# A minibinder against a bacterial nuclear transport factor 2 family protein

A phenylalanine near the target's C-terminus offered its ring to both interface helices of the starting minibinder. It lay on a sheet of nonpolar side chains bordered by charged ones, in a bacterial protein of the nuclear transport factor 2 family. All structures and binding effects here were computed, and however credible they seem, none was measured.

Target sequence: MTTKEIVDKYFECVNKGDWDGWLELFDDKVVMDEQMLGHIEGRKDLAKGIEGLRSNKDFHNYPQEIVIEGERAVVICHLTTPFHNNKIDIRVANFYKIKNGKIVYFANFHDTAPFKG

Starting binder: SQEELENVALQVVQTIVLAVHRNKHLFTEEEKDLLFDIVPALVKDPNALNEEAFDKVEAILKRLAPKSEEIKEFLEEAEEIREEFREVMRRMQ

Here is the predicted structure of the unmutated complex.
């Protein structure tokens, strides 16, 4: 899969709630700096980190701008999810590094204040 | 506040991404590499945003601004974000 195809599939899986398909996009030894989950090493620990999302049918993340440069991608996206007694609605920057058709590094960045209230 | 710094850093990331995306053919490979190194650094740590990071971004945009009105607009946006950054840093002292 090309970098663009992997990024498109990433959001397709998220928005369909296909977390098994989502996990298959990642290299076995992926490194992730997810702002809410923290630093994660390995697809196995990533799978543990997203277990709470499997029951959240209202977790959506919509790409607004996709930039592909070689094996790197940045996506500005719009994340919506219920969180405690509120609805989160924020802008997020996702960064991807691809190698051999798999995500080997992922990081995201957003305003954390809405998650702290 | 740290929240304000996070928002400013996100604005810098958005400006970089859109400038490169809409004007790919104007940037050298070295410029794209430098800009894409800044992006993940800010994602990992908003406190990596500093005057040197702005200097690097603005230098690239200033070189390209004569070639593209859109790049000139991104340069102006970056300059506005830099002023906001300085105000945020002042309030955090």
């Amino acid at each position: 899969m090309t970098t663009k195809e992997i990024v498109d599939k990433y959001f397709e899986c998220v928005n369909k709630g296909d977390w098994d398909g989502w996990l298959e996009l990642f290299d076995d030894k992926v490194v992730m700096d997810e702002q809410m989950l923290g630093h994660i090493e390995g697809r196995k620990d990533l799978a543990k980190g997203i277990e709470g999302l499997r029951s959240n049918k209202d977790f959506h993340n919509y790409p607004q701008e996709i930039v592909i440069e070689g094996e790197r991608a940045v996506v500005i996206c719009h994340l919506t999810t219920p969180f405690h007694n509120n609805k989160i609605d924020i802008r997020v920057a996702n960064f991807y590094k691809i190698k051999n058709g798999k995500i080997v590094y992922f990081a995201n960045f957003h305003d954390t204040a809405p998650f702290k209230g | 506040s740290q929240e304000e710094l996070e928002n400013v850093a996100l604005q810098v990331v958005q400006t970089i991404v859109l400038a490169v995306h809409r004007n790919k053919h104007l940037f050298t490979e070295e410029e794209k590499d430098l800009l894409f190194d800044i992006v993940p650094a800010l994602v990992k740590d908003p406190n990596a945003l500093n005057e040197e990071a702005f200097d690097k971004v603005e230098a690239i945009l200033k070189r390209l601004a004569p070639k593209s009105e859109e790049i000139k607009e991104f340069l102006e946006e970056a300059e506005e974000i830099r002023e906001e950054f300085r105000e945020v840093m002042r309030r955090m002292q």

Each candidate was made from the best design so far and compared with it. All changes were in the binder.

## 1. L18I/H21F

The L18I/H21F pair reduced predicted binding. In helix 1, L18 had rested against target E65, while H21 touched target V67 and hydrogen-bonded to the backbone of I66. Phenylalanine cannot make that bond, but the candidate had no reliable pose, and neither change could be singled out.

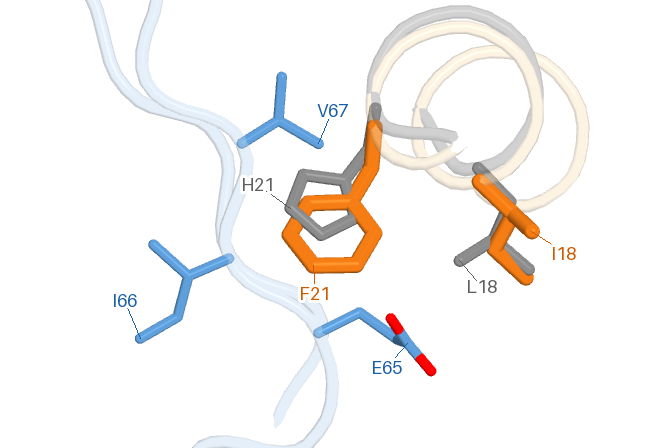
L18I/H21F near target E65, I66 and V67, with old side chains gray, new ones orange and target residues blue. Only one of the repeated predictions is pictured each time, with dashes for its possible hydrogen bonds; the text counts only contacts that most of the models share.

## 2. Q14W

Q14W was predicted to be deleterious. The helix 1 glutamine had lain against target I76 and R91, hydrogen-bonding to the latter. Tryptophan may have been too bulky here, though its placement was too uncertain to tell.

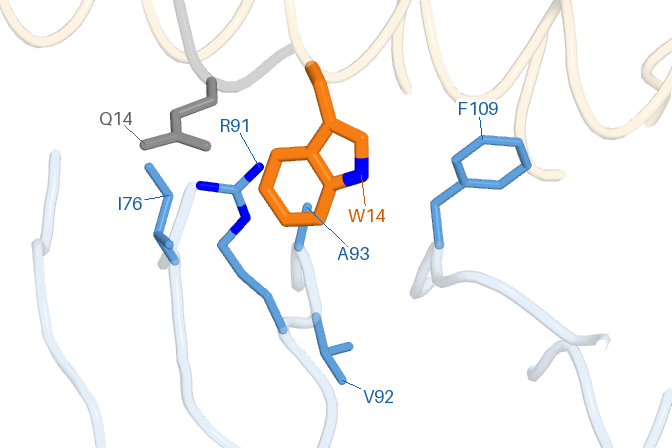
Q14W beside target I76, R91 and F109.

## 3. P40E

P40E improved predicted binding and was kept. Proline, in helix 2, had touched only target F95. Glutamate retained that contact and added salt bridges to target R72 and K97, although binder K44 lost its bridge to target D33. Pairing with two basic residues probably drove the gain, and removing a proline may also have steadied the helix.

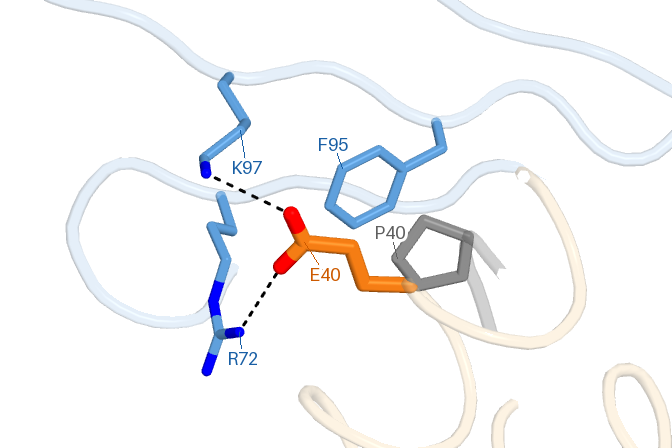
P40E with target R72, F95 and K97.

## 4. N7D/F36Y

The N7D/F36Y candidate underperformed in silico. In helix 1, N7 had lacked a stable partner, and aspartate formed a salt bridge with target R91. In helix 2, however, F36 had spanned target V67, E69, R72, A73 and V74, whereas tyrosine reached only E69 and R72. Binder V17, V20 and H21 also lost contacts. The hydroxyl may have suited this partly nonpolar patch poorly, but it was not tested alone.

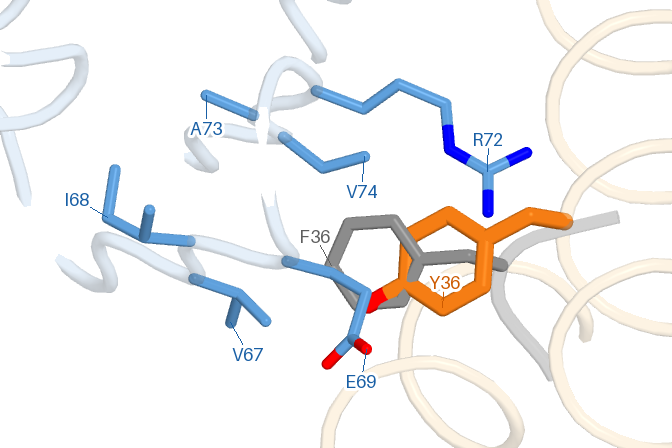
F36Y among target V67, E69, R72, A73 and V74.

## 5. E40Q

With E40Q, predicted binding was greatly reduced, and no dependable pose emerged. Glutamine has nearly the shape of glutamate but cannot form its salt bridges to target R72 and K97, which suggested that the charge mattered.

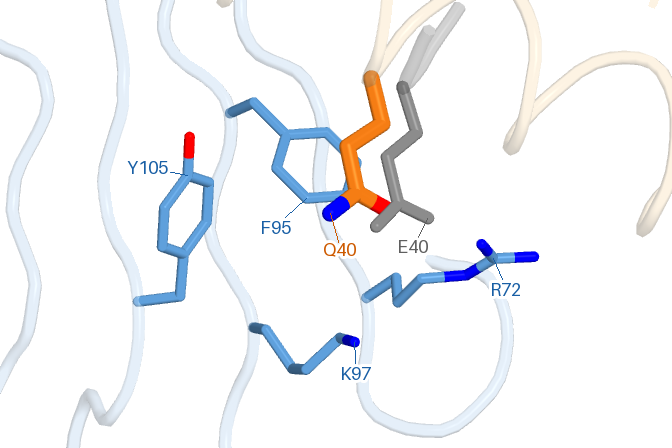
E40Q near target R72, F95 and K97.

## 6. E3I/D37H

E3I/D37H was far inferior by the score. E3, early in helix 1, had touched target A113, and D37 in helix 2 had formed a salt bridge with target R72. Losing an acid beside R72 was a plausible cause, but with paired changes and an uncertain pose, it remained conjecture.

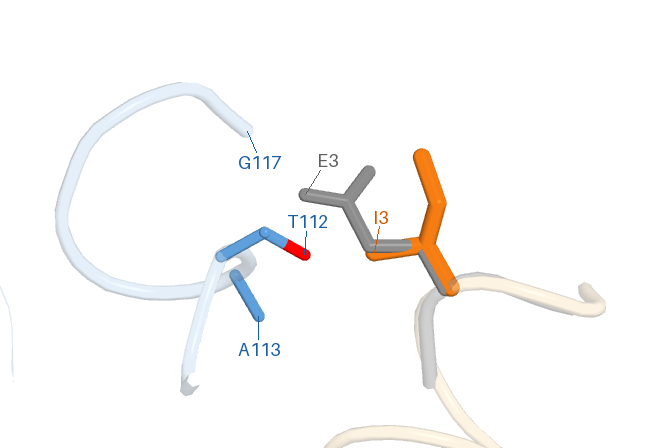
E3I laid onto the earlier design's pose, near target T112 and A113.

## 7. H21Y

H21Y outperformed the best design so far in silico and replaced it. Histidine had touched target V67 and hydrogen-bonded to E65 and the I66 backbone. Tyrosine gave up both bonds and lay against E65 and V67, while binder F36 gained contact with target I68. Broader coverage by a ring with a polar tip may have outweighed the lost bonds.

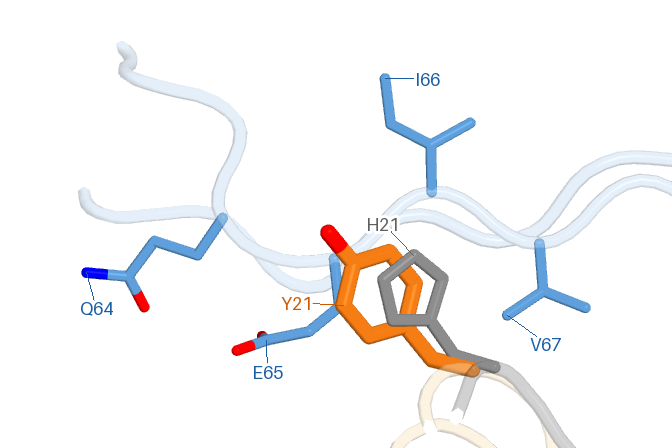
H21Y against target E65, I66 and V67.

## 8. L10A

Predicted binding was reduced by L10A. The helix 1 leucine had reached target F109 and H110, but alanine reached only F109. Binder V13 gained contact with that ring as E6 lost it. The smaller side chain probably left this area underfilled.

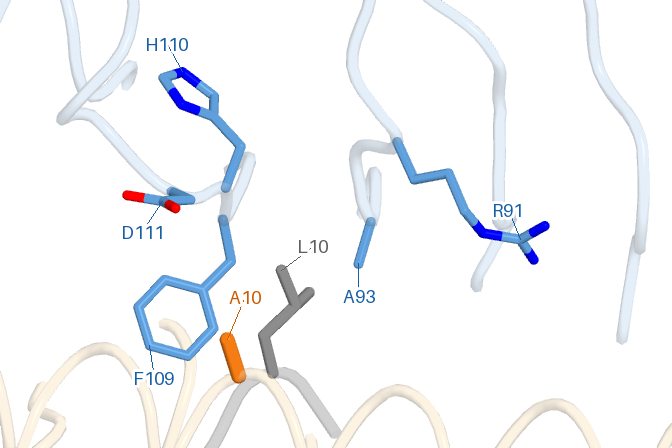
L10A beside target F109 and H110.

## 9. V20M

V20M was predicted to be beneficial and was carried forward. Both side chains met only target V67, and binder E40 lost some packing against target K97, so the contacts did not explain the gain. Methionine may simply have suited helix 1 better than a β-branched valine.

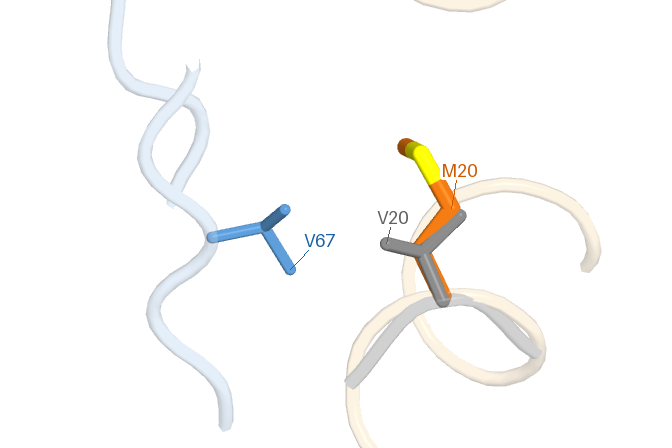
V20M next to target V67.

## 10. V39I

V39I left predicted binding essentially unchanged and was not adopted. Valine, in helix 2, had touched target V74, and isoleucine also reached F95. There was apparently room for an extra methyl group, but little reward for it.

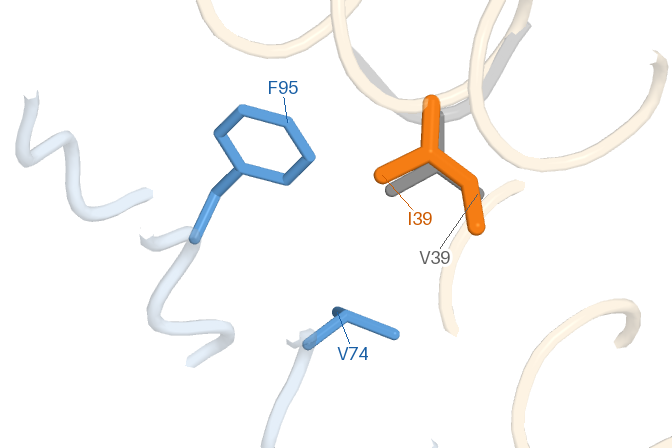
V39I with target V74 and F95.

## 11. N7S/A9V

N7S/A9V proved superior by the score and became the best design so far. In helix 1, S7 hydrogen-bonded through its backbone to target D111, where asparagine had made no lasting contact. V9, like alanine, met target F109, but offered more nonpolar surface. Binder E3 gained contact with target A113, and E6 formed hydrogen bonds to target T112. The start of the helix seemed better seated, though the credit could not be divided.

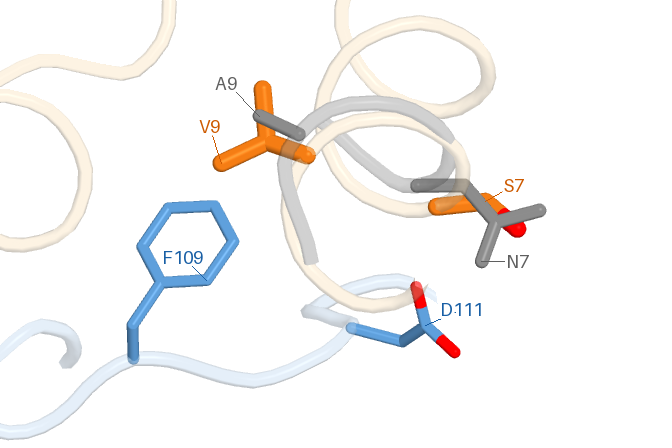
N7S/A9V near target F109 and D111.

## 12. Y21V/K44L

Y21V/K44L was predicted to be strongly deleterious. Valine kept tyrosine's contact with target V67 but lost E65. At the end of helix 2, leucine kept lysine's contact with target Y105 and also met target D33, an awkward neighbor for a nonpolar group. Binder S7 lost its bond to target D111 as well. Either change could have been responsible.

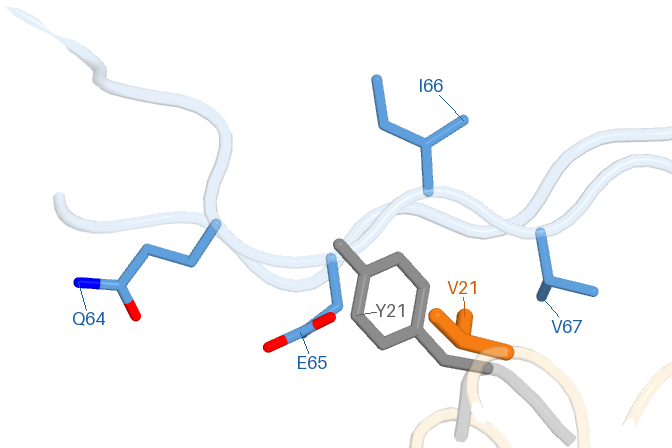
Y21V near target E65 and V67.

## 13. E40D

E40D underperformed in silico. Aspartate held on to target F95 and the K97 salt bridge but lost the bridge to R72. Being one methylene shorter, it probably could not reach both basic residues, so length appeared to matter alongside charge.

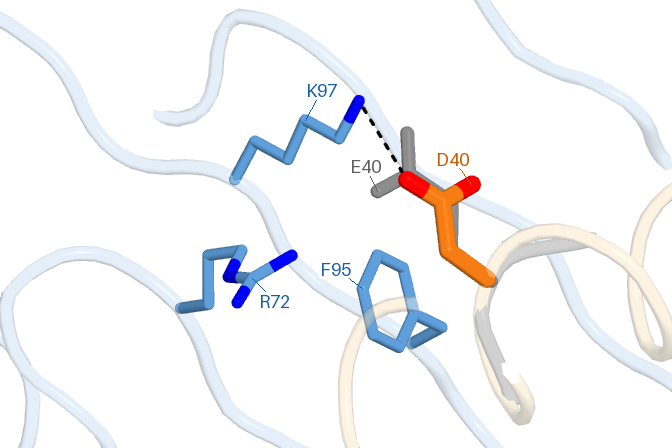
E40D with target R72, F95 and K97.

## 14. L18F

L18F was predicted to be neutral, and leucine stayed. The ring preserved the contact with target E65 and added I76. This helix 1 position evidently tolerated more bulk without profiting from it.

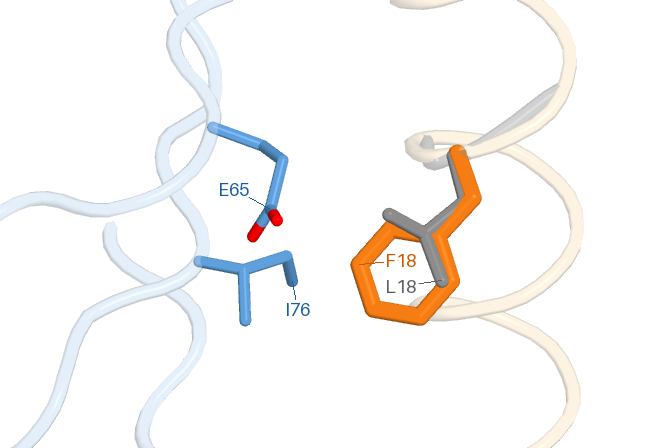
L18F beside target E65 and I76.

## 15. Q14V

Predicted binding was about the same with Q14V, which was not kept. Glutamine by then touched only target I76, while valine touched I76 and R91. A polar side chain seemed dispensable here.

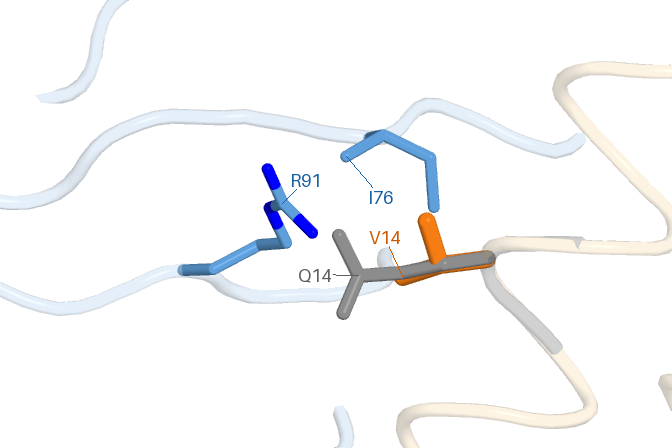
Q14V against target I76 and R91.

## 16. V9D

V9D was inferior by the score. Aspartate still met target F109, but put a charge against a nonpolar ring, a likely penalty. Nearby, binder E3 lost target A113, while E6 lost its bond to the backbone of target T112 and approached the like-charged D111.

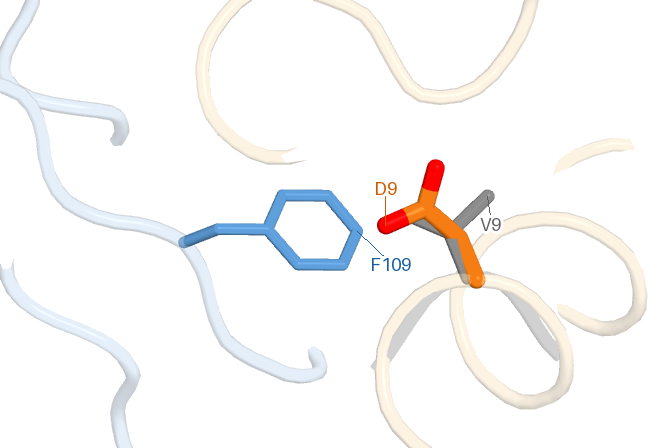
V9D next to target F109.

## The final design

The best design overall was candidate 11, carrying N7S/A9V/V20M/H21Y/P40E. Its predicted binding was greatly improved over the start, and its interface was modelled with confidence.

Final binder: SQEELESVVLQVVQTIVLAMYRNKHLFTEEEKDLLFDIVEALVKDPNALNEEAFDKVEAILKRLAPKSEEIKEFLEEAEEIREEFREVMRRMQ

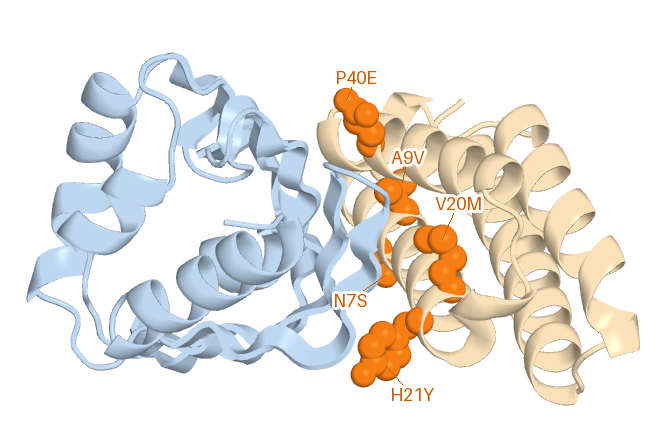
The final complex, with the target pale blue, the binder pale orange and side chains that differ from the start as orange spheres.

## What the target wants

The predictions favored glutamate at binder position 40, with the charge and reach to pair with target R72 and K97. Binder D33 and D37 also paired with R72. Across the sheet, phenylalanine at 36 made the broadest contact, with methionine at 20 and tyrosine at 21 preferred over target V67. Around target F109, the predictions favored nonpolar residues, with valine at 9 and leucine at 10, while binder E6 and S7 bonded to target T112 and D111. Positions 14, 18 and 39 accepted some nonpolar alternatives without gain.

The predictions argued against neutralizing or shortening E40, shrinking L10, placing an acid at 9 or putting tryptophan at 14. L18I, H21F, N7D, F36Y, E3I, D37H, Y21V and K44L lost ground only as members of pairs, so each warranted caution on weaker evidence.